Engineer: The target is a bacterial CoA-binding protein: MGAKGPQTRIAVVGASTNPEKYGNIIVNNLKSKGYTVYPVNPKAKEIAGLRVYPSLAEVPRPVDVVNVVTPPPVSLKVLEEADRLGFPLIWFQEGSFDDKVLELLEKTRIEGIVEACIMVVTSWEGLPD

The starting antibody Fv is: VH: EVQLLESGGDLIQPGGSLRLSCAASGVDLSQYRNSWVRQAPGKGLEWVSIITPDGYTDYADSVKGRFTISRDNSKNTLYLQMHSLRAEDTAVYYCARKRRRVGTLVWGKGTTVTVSS VL: DIVMTQSPSFLSASVGDRVTITCRASQGIFILLAWYQQKPGKAPKLLIQAAAFLQSGVPSRFSGSGSGTEFTLTISSLQPEDFATYYCQQSFGGELTFGQGTKVEIK

This is the structural model for those sequences.
């Protein structure tokens, strides 16, 4: 009944093998917090010891959050795909959206988060008294 | 900055009809998801209806078939057309705009509907 | 729909008390939970977003925590202006739902 972090399943679109890029940093950060992470990258096979999926369509379901770390034109296509596939929540990292992405988001039924870093927001999980 | 101002609340008899308006300033309502939320006297908050930028609408089961949400983009105004009003529809009705950031609401001041014989 | 259940529904407390209000979701909502304060005759006021992020201008005595299905709002030292009704609201689903409210009254 009471779900906690490990049950949250997060697809990271724009995941990267390059440890200097946010697509790698985010995957590692979320994994270290105990979330189930599905890195998405068209070419890579493994990131942070996790199996990589070539597309959002191939990610195991259910997925609670689609986290997007891609340039805005790519992000727009990701949003269209997420809408068609019926994902409930999409989260755009800084630099991953523009006005076109925001305009489309409001026309979908997908809940969207912008202007917040998923790594920062999840650091406050279970704050002590 | 962003302001939502409801009007049209009134005292009305059961079975009557009423149209609520929500005029917005500081934001273009056509670019956001907008809702009506109501609160009966002494009770909690109840979501009533939503309209999206592309015109999709949805309603709480308690009001389906009786209420219609709409938007006039040229006037930047949200509407709730209410028919077949019942005593249990007595409430303060709030216009609410959903934020893009984390889905929290920007609230209007509310307008009061009283359905009484 | 995602059902939000608050406890307690009613709470009597004194100025200076530590107050804790709990909100439970019928399914996992990650961290997408907001807390509102409402005083009579006024619209709800946002206190906390994303389970734990204080809205600008909200006193630091307010704090929130939780993820998944269980969330808390804490007022570390209750002040006279904090006597109000508090609501949780999920924003994980496309349609928003609220807890039934917790009325905090002076003892």
């Amino acid at each position: 009944m009471g779900a906690k972090g490990p049950q949250t399943r997060i697809a990271v679109v724009g995941a990267s093998t390059n440890p200097e890029k946010y697509g790698n940093i985010i995957v590692n950060n979320l994994k270290s917090k105990g979330y189930t992470v599905y890195p998405v990258n068209p070419k890579a096979k493994e990131i942070a010891g996790l199996r990589v999926y070539p597309s959002l369509a191939e990610v195991p379901r259910p997925v609670d959050v689609v986290n997007v770390v891609t340039p805005p034109p790519v992000s727009l296509k990701v949003l269209e795909e997420a809408d068609r596939l019926g994902f409930p929540l999409i989260w755009f990292q800084e630099g991953s959206f523009d006005d076109k992405v925001l305009e489309l988001l409001e026309k979908t039924r997908i809940e969207g988060i912008v202007e917040a870093c998923i790594m920062v927001v999840t650091s406050w999980e279970g704050l002590p008294d | 900055e962003v302001q939502l101002l409801e009007s049209g609340g009134d005292l009305i008899q059961p079975g009557g009809s009423l149209r609520l308006s929500c005029a917005a300033s500081g934001v273009d309502l056509s670019q956001y998801r907008n809702s009506w939320v109501r609160q009966a006297p002494g009770k909690g908050l109840e979501w009533v209806s939503i309209i999206t930028p592309d015109g999709y609408t949805d309603y709480a089961d308690s009001v389906k078939g009786r209420f219609t949400i709409s938007r006039d983009n040229s006037k930047n105004t949200l509407y709730l057309q209410m028919h077949s009003l019942r005593a249990e529809d007595t409430a303060v009705y709030y216009c609410a705009r959903k934020r893009r950031r984390v889905g929290t609401l920007v609230w209007g001041k509310g307008t009061t509907v009283t359905v009484s014989s | 729909d995602i059902v939000m259940t608050q406890s307690p529904s009613f709470l009597s407390a004194s100025v200076g008390d530590r107050v804790t209000i709990t909100c439970r979701a019928s399914q996992g909502i990650f961290i997408l939970l907001a807390w509102y304060q409402q005083k009579p005759g006024k619209a709800p006021k946002l206190l906390i977003q994303a389970a734990a992020f204080l809205q600008s201008g909200v006193p630091s005595r307010f704090s929130g925590s939780g993820s998944g299905t269980e969330f808390t709002l804490t007022i570390s030292s209750l002040q006279p202006e904090d006597f109000a009704t508090y609501y949780c609201q999920q924003s994980f689903g496309g349609e928003l739902t609220f807890g039934q409210g917790t009325k905090v009254e002076i003892k």

Analyst: Every structure and binding effect discussed here is computed, not measured.

Engineer: Numbering each chain sequentially, what does VH P53R + VH G103A + VL G93P do?

Analyst: Predicted affinity is lower. VH R53 lies against target E106 as the proline did, without forming a salt bridge. VH A103 and VL P93 pick up contacts with target E111 and P88, but VH Y56 loses target R109 and VH R100 loses target L102. Those losses may outweigh the gains.

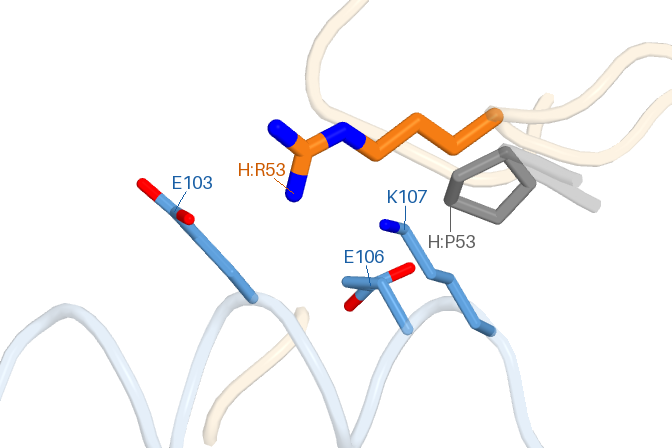
VH P53R near target E103, E106 and K107, with the old side chain gray, the new one orange and target residues blue. The close-ups each come from a single predicted structure, whose polar contacts are dashed; a bond that most other predictions lack is treated as absent in the text.

Engineer: What about VH G103R + VL G28R + VL I31F?

Analyst: The predicted effect is negative, and no reliable pose emerges. Neither glycine has a stable target contact in the baseline, while VL I31 rests on target V121. Three larger side chains might crowd the interface, but that is only an inference.

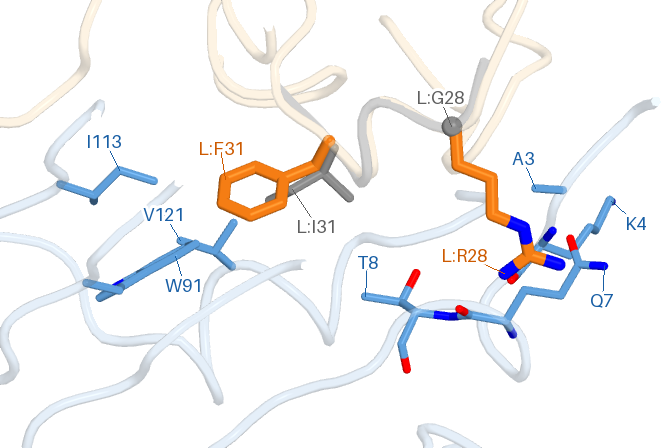
VL I31F and VL G28R overlaid on the baseline pose, with target residues including T8, W91, I113 and V121.

Engineer: And VH Y56Q + VH G103K + VL S91K?

Analyst: This variant is inferior by the score. It gives up the VH Y56 ring that lies against target R109 and puts a lysine at VL 91, which grazes target E111. Its placement is too uncertain to show whether either new lysine finds an acidic partner.

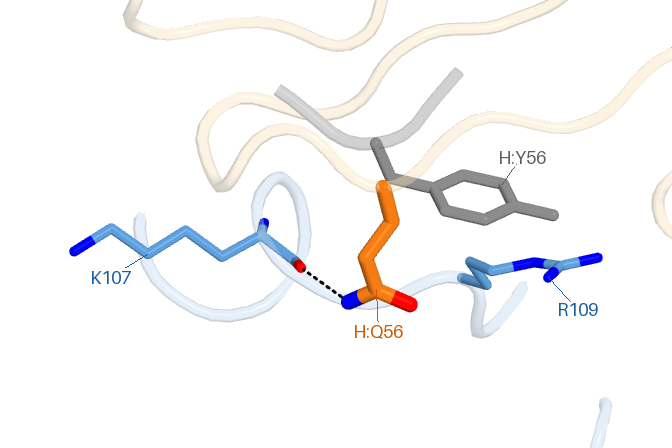
VH Y56Q beside target K107 and R109.

Engineer: How does VL G28T + VL F30L fare?

Analyst: Predicted affinity decreases sharply. In the baseline, VL F30 in CDR-L1 sits in a largely hydrophobic patch of target T8, Y35, V65, W91 and T122. The variant has no dependable pose, so changed packing there cannot be separated from the loss of a flexible glycine nearby.

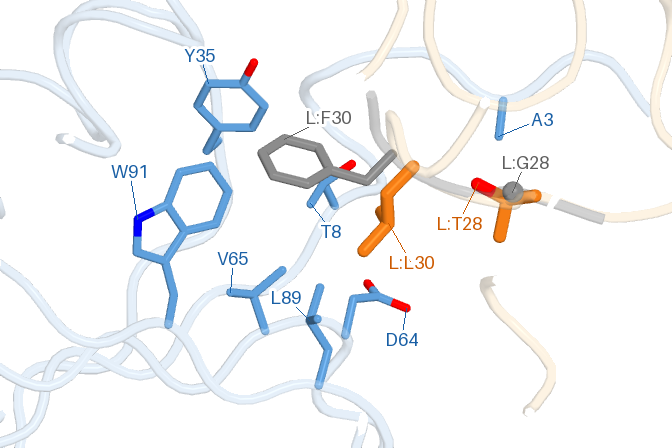
VL F30L and VL G28T overlaid on the baseline pose, with target residues including Y35, V65, L89 and W91.

Engineer: What happens with VH Y56D + VL L32V?

Analyst: Predicted affinity is higher, making this the new baseline. VH D56 in CDR-H2 replaces ring packing with a salt bridge to target R109, and as the pose shifts, VH D58 forms another. The shorter VL V32 keeps target L89 and trades I113 for E111, while the VH G103 backbone gains a hydrogen bond to target E111. Charge pairing plausibly helps, though the two mutations are not tested apart.

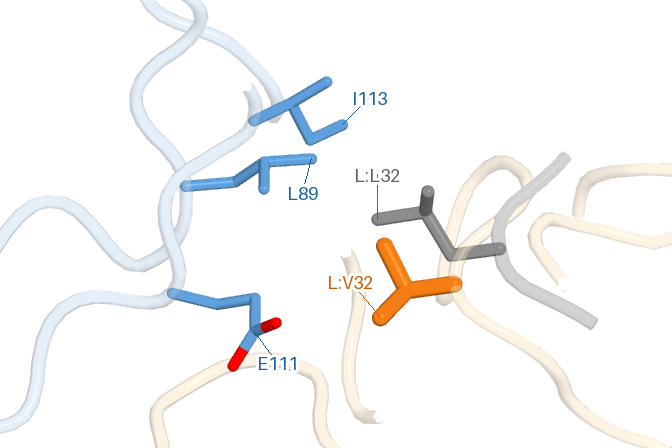
VL L32V among target L89, E111 and I113.

Engineer: From there, what about VH P53R + VH D56E + VL F30T?

Analyst: The predicted effect is strongly negative, with no trustworthy pose. Glutamate keeps the charge at VH 56 but lengthens its reach, VH R53 brings a positive charge near target K107, and VL T30 puts a hydroxyl where a ring meets hydrophobic residues. Any of these could contribute.

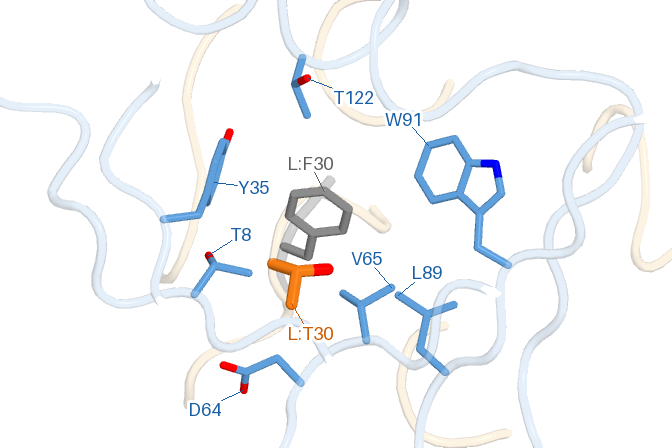
VL F30T overlaid on the baseline pose, with target residues including V65, L89, W91 and T122.

Engineer: What does VH D56N + VL F53V + VL S91G give?

Analyst: It is expected to reduce affinity. Neutral VH N56 only brushes target R109, and the VH D58 salt bridge goes too. VL V53 makes just glancing contact with target V121, where the phenylalanine packed, and VH G103 loses its hydrogen bond to target E111. This fits a role for the charge at VH 56 without isolating it.

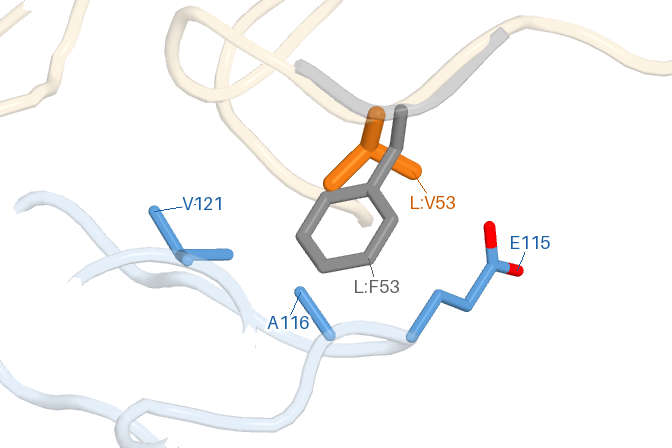
VL F53V near target E115, A116 and V121, with the baseline binder overlaid on the variant's pose.

Engineer: How about VH R33K + VH P53A + VL F30V?

Analyst: Predicted affinity increases, and all three carry forward. VH K33 lacks the arginine's salt bridge to target E111 and hydrogen bond to the L105 backbone, but keeps those to the T108 and I110 backbone. The backbones of VH K33 and VH A53 both bond to target E106; alanine, unlike proline, has an amide hydrogen to donate. VL V30 retains only target L89 from the ring's many contacts, so an aromatic there is not essential in this setting.

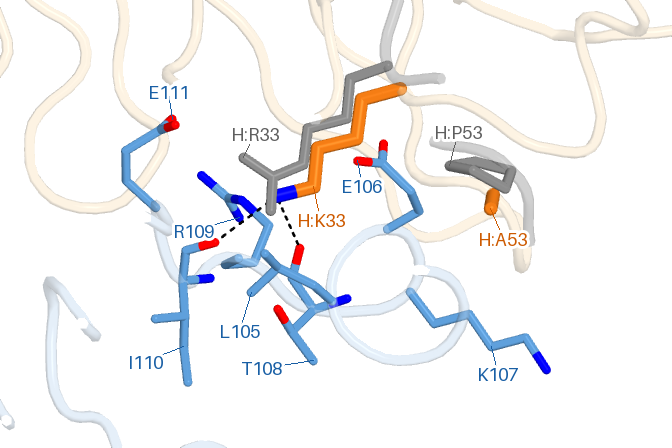
VH R33K and VH P53A along target L105 through E111.

Engineer: What is the effect of VH T52I + VH D58N + VH R100S?

Analyst: This variant is superior by the score and becomes the baseline. In CDR-H3, VH R100 merely rested on target E106, whereas VH S100 hydrogen-bonds to E106 and to the backbone of target L105 and G112. A small polar residue probably lets the loop settle closer. VH I52 packs against target R109, where the threonine met K107. The gain comes despite VH N58 giving up the salt bridge to target R109 and VH K33 losing target E106 and I110.

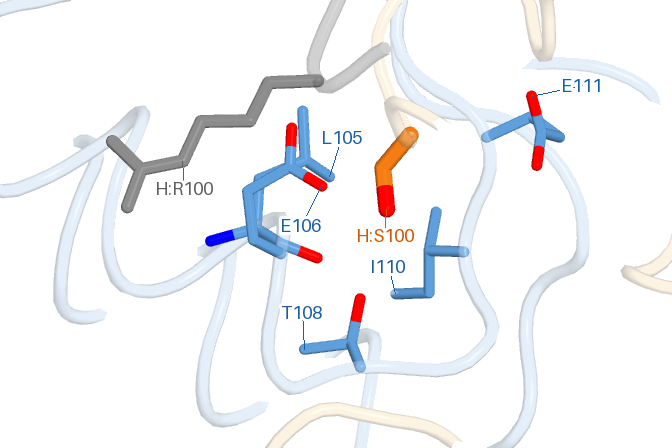
VH R100S near target L105, E106 and E111, with the preceding binder overlaid on the variant's pose.

Engineer: And VH Q31D + VH I52N + VH S100T?

Analyst: Predicted affinity is lower, even though VH D31 gains a salt bridge to target K107 and VH K33 gains one to target E111. VH T100 keeps most of the serine's bonds, but VH N52 scarcely reaches target R109, and VL Q49 loses its hydrogen bond to target E115. Extra charge pairs do not guarantee a better prediction.

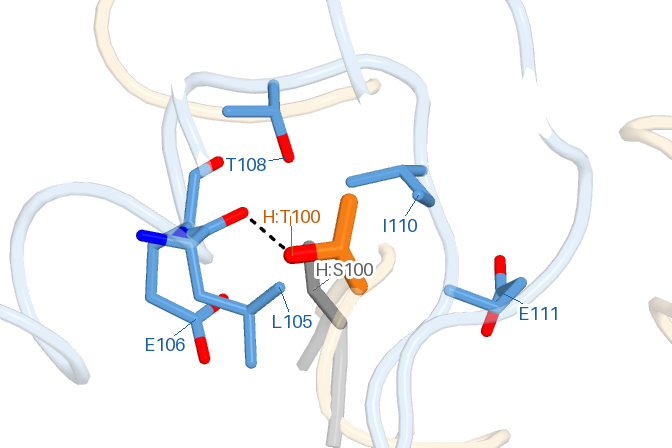
VH S100T beside target L105, E106, T108, I110 and E111.

Engineer: What about VH S100T + VL F92L?

Analyst: The predicted effect is negative. VL L92 covers target P88 and L89 as the phenylalanine did, while VH T100 loses the bonds to the target L105 and G112 backbone. Threonine's extra methyl may fit poorly, but those bonds survive in the previous variant, so the smaller VL side chain could also matter.

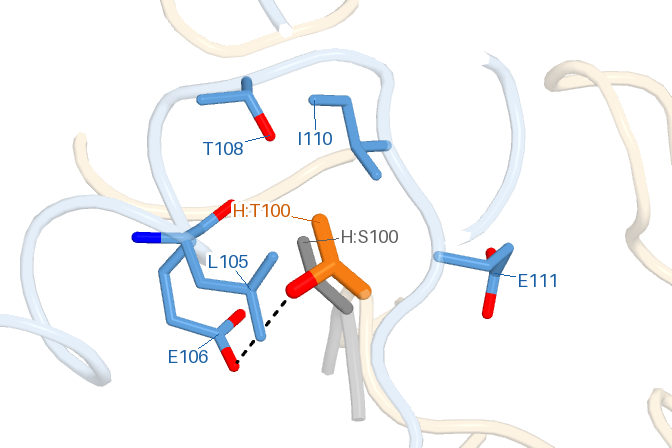
VH S100T with the target segment around L105, E106 and E111.

Engineer: How does VH I52N + VH G103S + VL G94M compare?

Analyst: Predicted affinity decreases. VL M94 reaches target R109, but VH N52 no longer packs there, and VH S103 lacks the glycine's backbone bond to target E111. VH R101 also loses its salt bridge to target E115, and VL S91 its hydrogen bond to target E111. Every variant replacing VH G103 so far is inferior, hinting that glycine suits this loop, though other mutations always accompany the change.

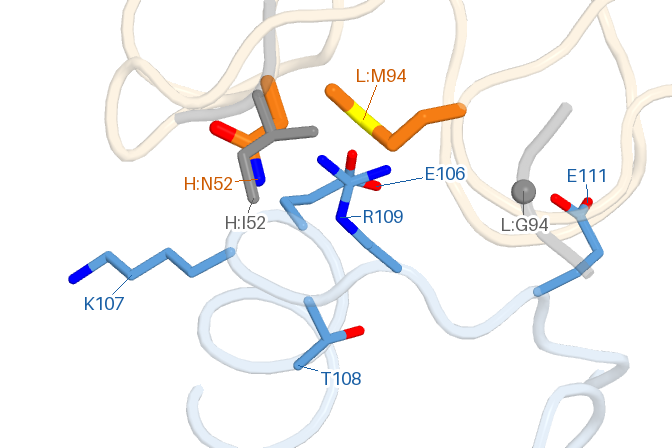
VH I52N and VL G94M near target E106, K107, T108, R109 and E111.

Engineer: What comes of VH R99H + VL I31Y + VL A52T?

Analyst: It is expected to reduce affinity greatly. VL I31 nestles among target W91, I113 and V121; the tyrosine keeps V121 and adds T122 but leaves the other two, suggesting a poorer fit. VH 99 and VL 52 have little target contact before or after. Elsewhere, VH S100 loses its bond to target L105, and VL F92 leaves target P88.

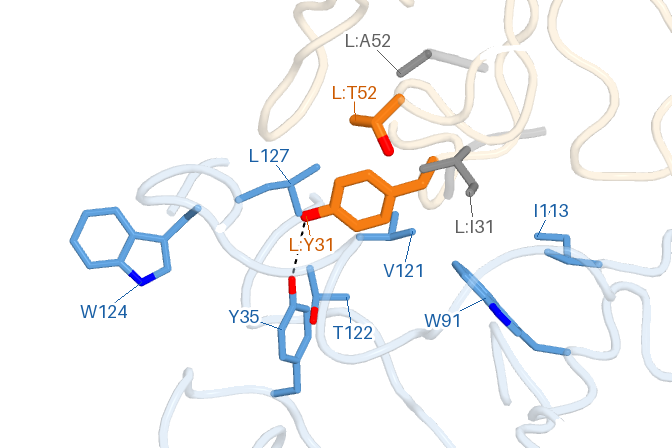
VL I31Y and VL A52T with target residues including W91, I113, V121, T122 and W124.

Engineer: And VH R99D + VH S100P + VL G94M?

Analyst: Predicted affinity is far lower. With neither a hydroxyl nor an amide hydrogen, VH P100 makes none of the serine's hydrogen bonds and simply leans on target E106. The pose moves, and VH V102 loses its backbone bond to target G112. VH D99 makes no stable contact and may be repelled by target E106 and E111. VL M94 again reaches target R109.

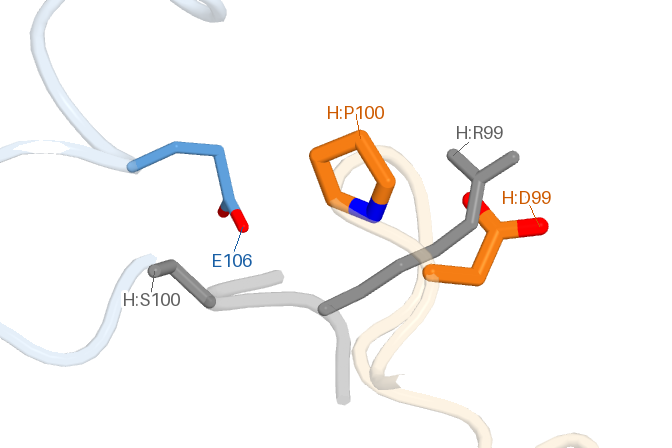
VH S100P and VH R99D near target E106, with the baseline binder overlaid on the variant's pose.

Engineer: Which design is best overall?

Analyst: The one carrying VH R33K + T52I + P53A + Y56D + D58N + R100S and VL F30V + L32V. Its predicted affinity is far higher than the start's, and its modelled interface is confident: VH: EVQLLESGGDLIQPGGSLRLSCAASGVDLSQYKNSWVRQAPGKGLEWVSIIIADGDTNYADSVKGRFTISRDNSKNTLYLQMHSLRAEDTAVYYCARKRSRVGTLVWGKGTTVTVSS VL: DIVMTQSPSFLSASVGDRVTITCRASQGIVIVLAWYQQKPGKAPKLLIQAAAFLQSGVPSRFSGSGSGTEFTLTISSLQPEDFATYYCQQSFGGELTFGQGTKVEIK

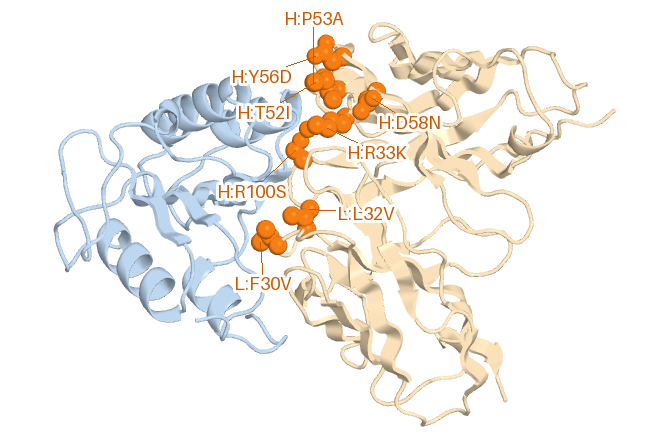
The final complex, with the target pale blue, the binder pale orange and side chains that differ from the start as orange spheres.

Engineer: What does this target want from a binder?

Analyst: The predictions favor hydrogen bonds along target L105 to G112, made by serine at VH 100, lysine at VH 33 and the backbone of VH V102 and G103. They favor complementary charges: VH D56 for target R109, and VH K98 and R101 for target E111 and E115. Nonpolar VH I52 and A53 pack on target R109 and K107. On the VL side, compact hydrophobic V30, I31 and V32, together with F92, cover target V65, P88, L89, W91, I113 and V121.

Since mutations always come in groups, the cautions are tentative. The predictions disfavor replacing VH G103, threonine or proline at VH 100, asparagine at VH 52, arginine at VH 53, neutralizing VH D56 and aromatic rings at VL 31.